Q: The target is the redox-sensing transcriptional repressor Rex from Bacteroidota, with this sequence: MMAKLPEKTVERLSQYRRTLLNLMQQGRTHVYSHELGHMHNYTAVQVRRDLMFIRYSGAQRKGYDVADLARYIGTVLDSETGLNLAVVGMGNLGRAITAYFSGKRPKLNLVAAFDVDPAKTDRVIAGVYCYPMRQLRQIISEKDISIAMITVPVDHAIEVTNELVLAGIKGILNFTTVPVTVPPHVYLEEYDMITSIEKVAYFVMSMQKQD

The starting minibinder has this sequence: MTKEERYRKMDRAKNKMEDASDEEFEKFEKLFEKLKNNEKVKPFLKGPNGDKYYAFYLGAFAYYFEDDEEYLEYLEEIFGENGDAILEFIRRLR

Predicted starting complex, target first:
Amino acid sequence: MMAKLPEKTVERLSQYRRTLLNLMQQGRTHVYSHELGHMHNYTAVQVRRDLMFIRYSGAQRKGYDVADLARYIGTVLDSETGLNLAVVGMGNLGRAITAYFSGKRPKLNLVAAFDVDPAKTDRVIAGVYCYPMRQLRQIISEKDISIAMITVPVDHAIEVTNELVLAGIKGILNFTTVPVTVPPHVYLEEYDMITSIEKVAYFVMSMQKQD
Amino acid sequence: MTKEERYRKMDRAKNKMEDASDEEFEKFEKLFEKLKNNEKVKPFLKGPNGDKYYAFYLGAFAYYFEDDEEYLEYLEEIFGENGDAILEFIRRLR
Repeated sequence: MMAKLPEKTVERLSQYRRTLLNLMQQGRTHVYSHELGHMHNYTAVQVRRDLMFIRYSGAQRKGYDVADLARYIGTVLDSETGLNLAVVGMGNLGRAITAYFSGKRPKLNLVAAFDVDPAKTDRVIAGVYCYPMRQLRQIISEKDISIAMITVPVDHAIEVTNELVLAGIKGILNFTTVPVTVPPHVYLEEYDMITSIEKVAYFVMSMQKQD
Repeated sequence: MTKEERYRKMDRAKNKMEDASDEEFEKFEKLFEKLKNNEKVKPFLKGPNGDKYYAFYLGAFAYYFEDDEEYLEYLEEIFGENGDAILEFIRRLR
């Protein structure tokens, strides 16, 4: 069993990879640690530290090779065989996430959606087949779904989370504003846009009150 | 020590490395670069895989910041017959 990366290191590596892929599309061949750091409001030191964690030693006089570093980060972050994902809740947010994410990472496959609304089930929405919730356990098993993103109304967040855990899900990304709990064998990530907006607002207000 | 104990020590060392300030990390980075390029250490870091370099780095980091002698015992397993020599040089960071 190999030691795992720190959670914040994983987040920063994902950010670097996205930026490196964009730089490749723009025709950039090399990037310095201070440039990569500046693009993310990190120091050059932070970038070097993160790359040390994954044992990347490909720095050159011109900085890092953009394509090589992006590929190398991918070998660290990606599952060898890939992982299958589902979206639970195909309202406006669920559809937007589905449309945006599909095809962005070849090793992360969005293979199913679920909803309680009969008008949305048993059809393709945003490029993904949407199943009724009563088939949750069946489809998770049949399609080997490991990760679920939940975008259901707040009243259903806890119930859906519990059903996903019972169905054998290994990871949950919670887009609702309702905190949920999971057993230790399930990885939970909370995404809270309201808290982020309030934090920005607080610091904007604080800047305006400077003497 | 057990395999589980080694993984816990590796995780602690990684967390301490993650939590170090930029200033502290840069001080270590400069010292580590001198040690890595020392003519008596350098041959021990060469080999068929990069795991010895990484283990050396984590061990040096843990010892420099935390004085963790137990983690150095783990490094002996990684470096084998060269373990005592490598540990002697790591201890000179202090």

A: All structures and binding outcomes discussed here come from computational prediction, not from measurement.

Q: The first step replaces Y with N at position 7, in the binder's first helix. What happens?

A: Predicted affinity is essentially unchanged. Y7 rests against the target's M1 and hydrogen-bonds to its backbone, whereas the smaller N7 only grazes it. That contact seems dispensable here. The starting design remains the running best.

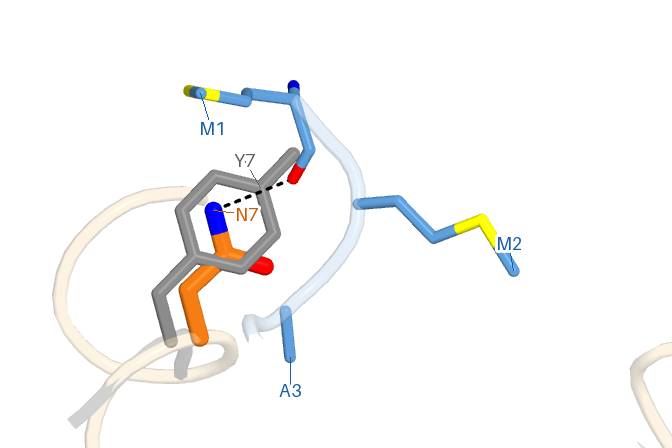
Y to N at position 7 near the target's M1, M2 and A3, with the old side chain gray, the new one orange and target residues blue. Only one of the repeated predictions is pictured each time, with dashes for its possible hydrogen bonds; the text follows the consensus of the predictions, so the two can differ.

Q: What about E to D at position 26, in the second helix?

A: This is expected to reduce affinity. E26 lies against the target's V45 and forms a salt bridge with its R48. With D26, the complex cannot be placed reliably. Aspartate keeps the charge but is one carbon shorter, so reach probably matters. E26 stays.

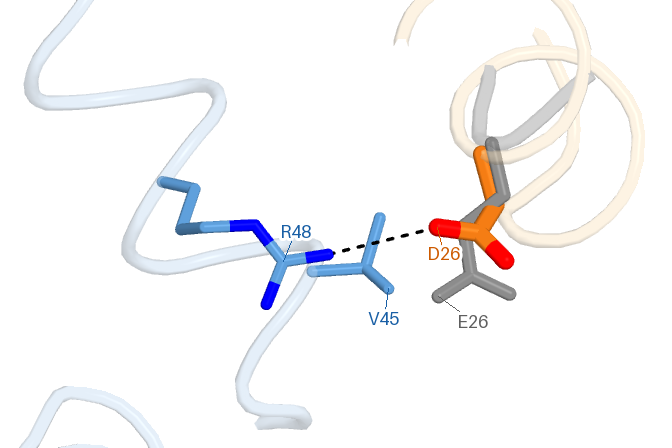
E to D at position 26, with the target's V45 and R48.

Q: And M to E at position 17, in the first helix?

A: Predicted affinity holds about level. Both residues hydrogen-bond through their backbone to the target's R49. M17 also touches the target's F53, while E17 instead forms a salt bridge with R49. Along with small shifts elsewhere, this looks like an even trade of nonpolar contact for charge pairing. M17 is kept.

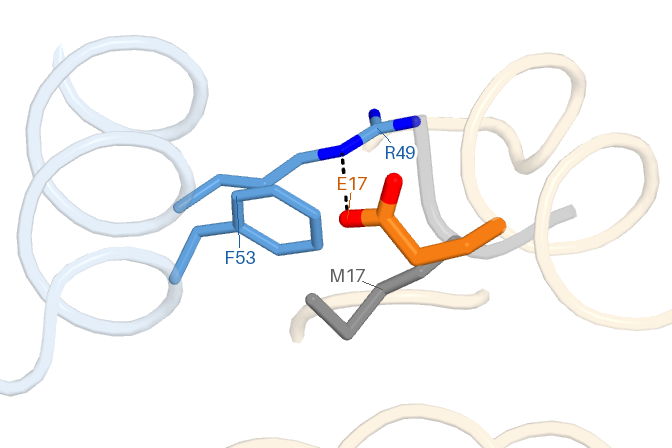
M to E at position 17, with the target's R49 and F53.

Q: How does D to M at position 22, in the second helix, fare?

A: Predicted affinity decreases sharply. D22 hydrogen-bonds to the target's T43, sits against T43 and V45, and forms a salt bridge with R49. The variant has no dependable binding arrangement. Methionine lacks the carboxylate that serves both polar partners, which likely explains the loss. D22 stays.

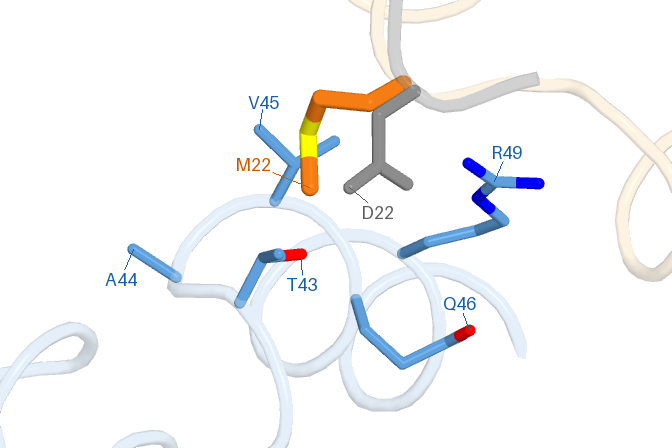
D to M at position 22, laid onto the earlier design's pose, with the target's T43, A44, V45, Q46 and R49.

Q: What comes of A to Y at position 20, in the loop between the first two helices?

A: The replacement is expected to reduce affinity. The backbone of A20 hydrogen-bonds to the target's R49, and with tyrosine the model cannot settle on a complex. A bulky ring may disturb the loop that presents this backbone. The running best keeps A20.

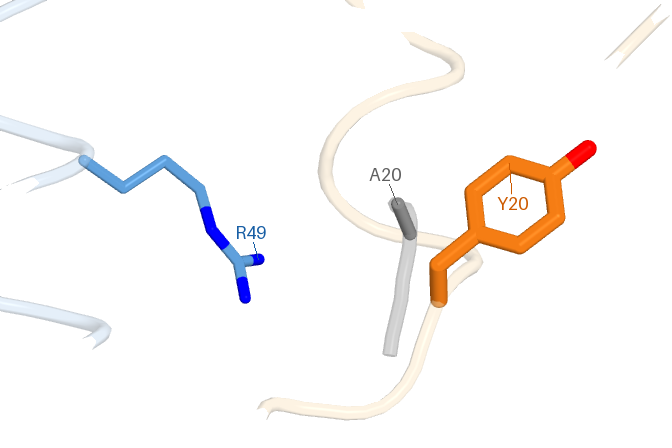
A to Y at position 20, with the target's R49.

Q: Next is Y to R at position 54, in the fourth helix. What is the result?

A: Predicted affinity increases. Y54 hydrogen-bonds to the backbone of the target's F53 and leans on F53 and R55, yet R54 makes no consistent target contact at this stage. The binder's M17 gains contact with the target's R49, but the contacts do not really explain the improvement. R54 enters the running best.

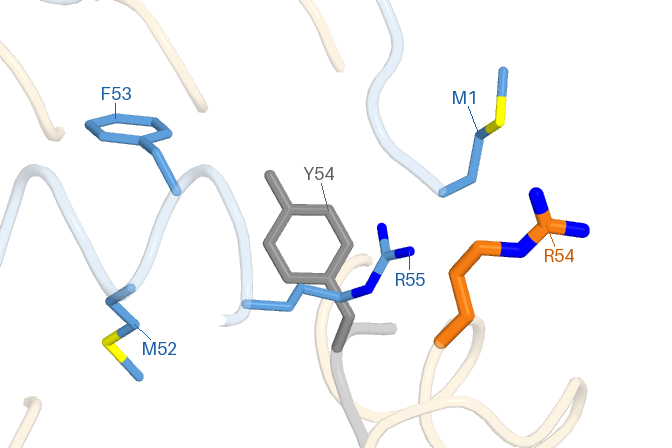
Y to R at position 54, with the target's M1, M52, F53 and R55.

Q: What does M to L at position 17 do?

A: It is expected to enhance affinity. In the running best, M17 touches the target's R49 and hydrogen-bonds to it through the backbone. L17 keeps both interactions and also meets the target's F53, while the binder's Y57 gains a hydrogen bond to the backbone of R49. Branched leucine plausibly fits better between the aromatic ring and the arginine's nonpolar stem. L17 is carried forward.

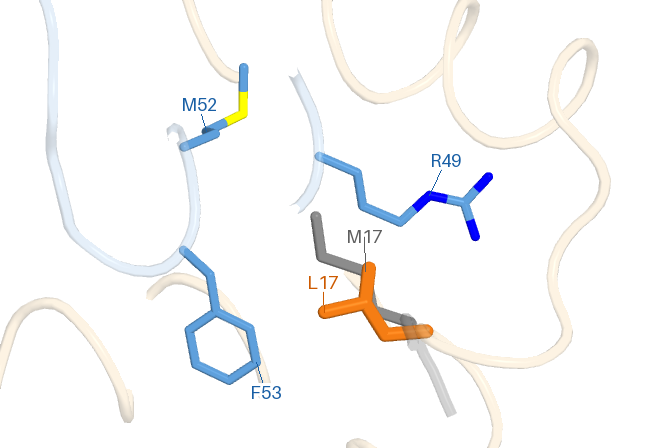
M to L at position 17, with the target's R49, M52 and F53.

Q: And D to E at position 51, in the fourth helix?

A: Predicted affinity increases. D51 pairs with the target's R55 in the starting design, but in the running best it lies against the target's M2, and so does E51. The longer side chain may sit more comfortably, and glutamate generally suits helices better, though the unchanged contacts leave the cause open. E51 is kept.

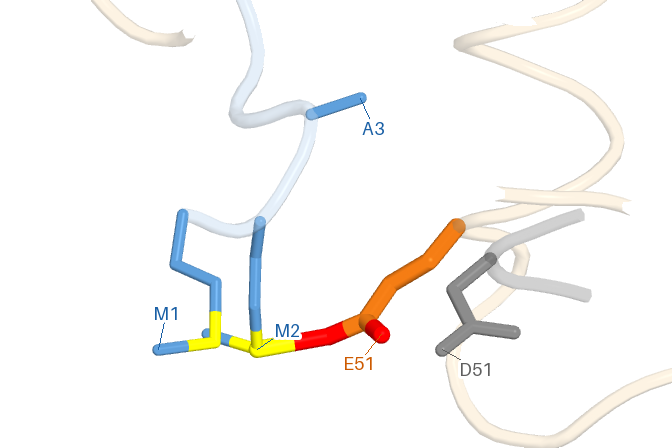
D to E at position 51, with the target's M1, M2 and A3.

Q: What happens with F to Y at position 25, in the second helix?

A: A large decrease in affinity is predicted. F25 nestles against the target's V45, R49 and M52, and Y25 retains V45 and R49 but loses M52. The binder's E51 also loses the target's M2, although its E18 gains a hydrogen bond to the target's T9. The added hydroxyl probably fits poorly in a snug, largely nonpolar site. F25 stays.

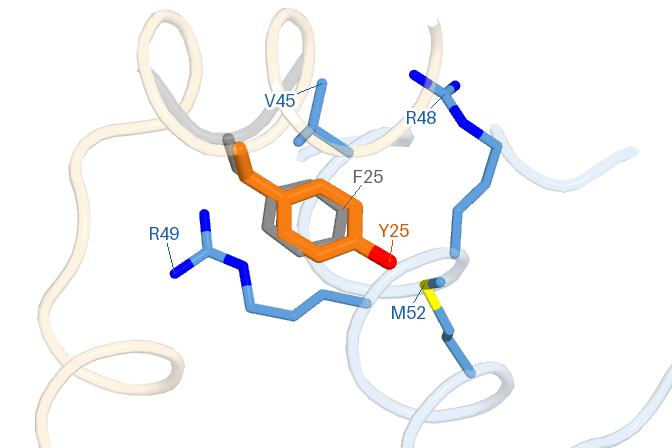
F to Y at position 25, with the target's V45, R48, R49 and M52.

Q: The next step combines K to E at position 3, M to I at position 10, F to E at position 65 and Y to I at position 74. How does it go?

A: Together they are expected to enhance affinity. Positions 3 and 65 have no lasting target contact before or after. In the first helix, I10 meets the target's M1 and M2, where M10 touches A3. In the fifth, I74 rests on M2, where Y74 only brushes M1.

The binder's K14 gains a hydrogen bond to the M1 backbone, A55 reaches M2, and E51 shifts from M2 to A3. Its F25 and L58 lose the target's M52 and F53, respectively. A better nonpolar seat for the target's N-terminus is a plausible cause, but no single replacement can be credited. All four are carried forward.

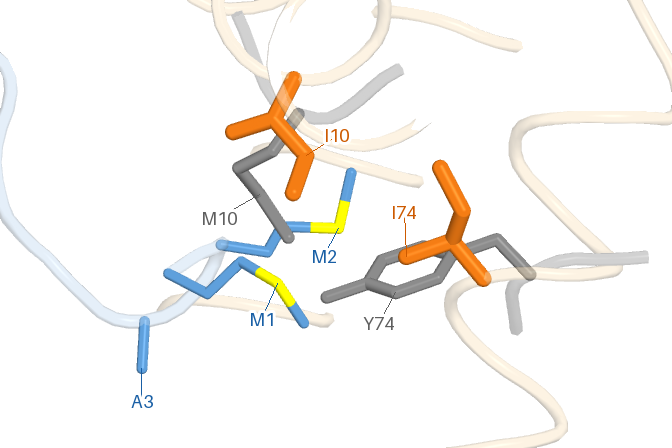
M to I at position 10 and Y to I at position 74, with the target's M1, M2 and A3.

Q: What about S to A at position 21, D to H at position 22, R to E at position 54 and L to P at position 75, all together?

A: Predicted affinity decreases steeply, and no reliable complex emerges. In the running best, loop residue S21 skims the target's R49, and D22 engages T43, V45 and R49. R54 now rests against the target's A3, L5 and F53, while L75 lightly touches M2.

Losing the D22 carboxylate is a likely contributor, given the methionine result. However, proline could also disrupt the fifth helix, and position 54 reverses its charge, so the causes cannot be separated. None is kept.

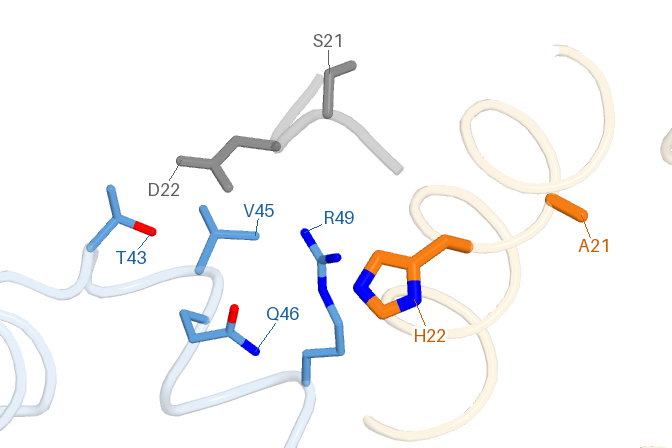
D to H at position 22 and S to A at position 21, laid onto the earlier design's pose, with the target's T43, V45, Q46 and R49.

Q: How does Y to F at position 53, in the binder's fourth helix, turn out?

A: It is expected to reduce affinity greatly. Y53 hydrogen-bonds to the backbone of the target's M52 and lies along its R55. Phenylalanine touches both but has no hydroxyl for that bond. Contacts also shift elsewhere, with the binder's K14, I10 and E29 losing their links to the target's M1, M2 and M52, respectively. The hydroxyl appears to help hold the binder in position. Y53 stays.

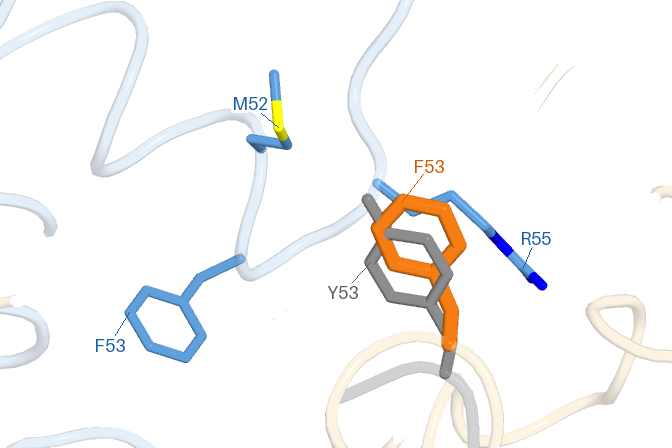
Y to F at binder position 53, with the target's M52, F53 and R55.

Q: And L to K at position 17?

A: Predicted affinity decreases substantially. L17 sits against the target's R49 and F53, with its backbone bonded to R49, whereas the K17 variant's placement is uncertain. Since glutamate is tolerated here, charge as such is unlikely to be the problem. A positive charge beside R49 is the more probable cause. L17 remains.

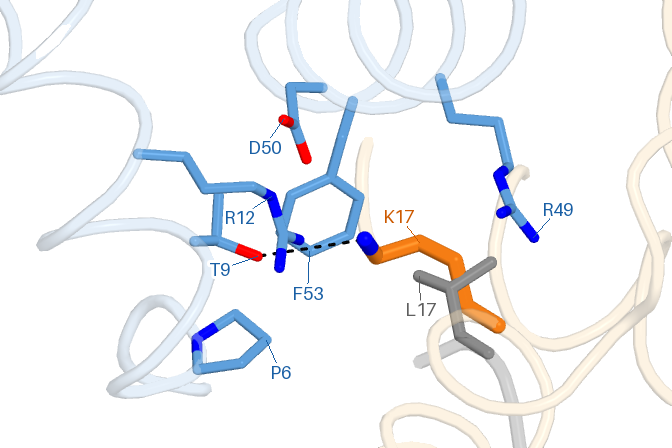
L to K at position 17, with the target's P6, T9, R12, R49, D50 and F53.

Q: What follows from G to Y at position 59, in the fourth helix?

A: Little changes in predicted affinity. G59 just grazes the target's M2, and Y59 finds no stable target contact. The binder's I78 gains the target's M1, while its K14, R54 and A55 lose interactions with M1, A3 and M2, respectively. The target's N-terminus seems to rearrange without net benefit. G59 stays.

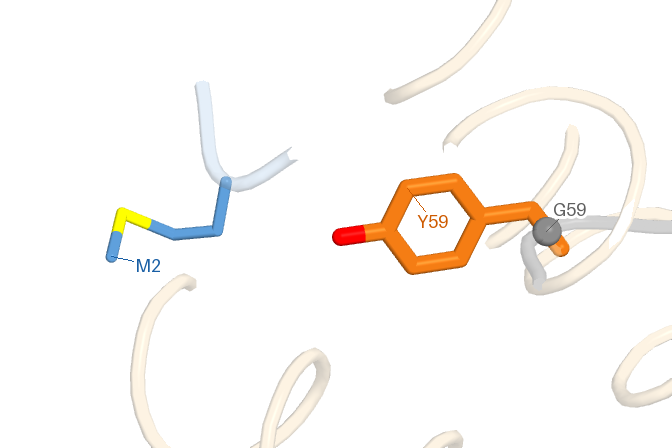
G to Y at position 59, with the target's M2.

Q: What about combining F to V at position 25, E to I at position 33, E to D at position 51 and Y to F at position 71?

A: This is expected to reduce affinity markedly, and the model finds no trustworthy complex. In the running best, F25 contacts the target's V45 and R49, E33 touches M52, E51 touches A3, and Y71 has no regular target partner. Valine may leave a gap where the ring sits, and D51 undoes an earlier gain, but neither effect is isolated here. The running best is unchanged.

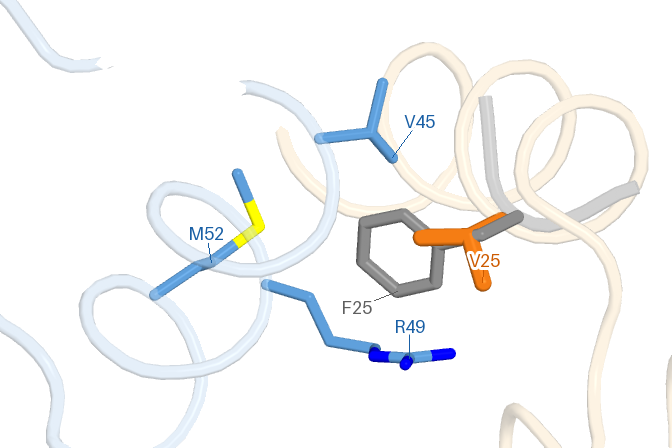
F to V at position 25, with the target's V45, R49 and M52.

Q: Which design is best overall?

A: It is the one carrying E3, I10, L17, E51, R54, E65 and I74. Its predicted affinity is far higher than the starting design's, and its interface is modelled with confidence.

Its sequence is: MTEEERYRKIDRAKNKLEDASDEEFEKFEKLFEKLKNNEKVKPFLKGPNGEKYRAFYLGAFAYYEEDDEEYLEILEEIFGENGDAILEFIRRLR

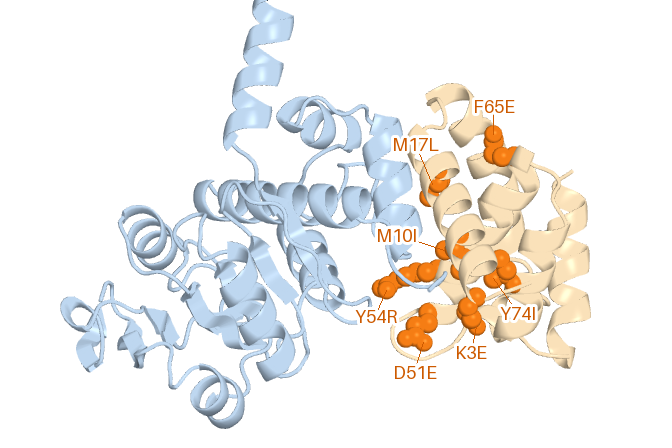
The whole final complex, with the target pale blue, the binder pale orange and side chains that differ from the start as orange spheres.

Q: What does this target want from a binder?

A: The predictions favor acidic side chains facing the target's arginines: D22 for R49 and nearby T43, and the full length of E26 for R48. The binder's E29 and E18 also pair with R48 and R12, though neither is varied here.

Beside those charges, the predictions favor close nonpolar fits, with F25 against the target's V45 and R49, and L17 against its R49 and F53. The binder's Y53 needs its hydroxyl for the M52 backbone, and small A20 suits the loop that bonds to R49. R54 and E51 are preferred for less clear reasons. I10 and I74 cradle the target's N-terminal methionines, though they are supported only as part of a combined step, and positions 7 and 59 appear tolerant.

The predictions argue against a positive charge at 17, a bulky ring at 20, losing the acid at 22, shortening it at 26, adding a hydroxyl at 25 or removing one at 53.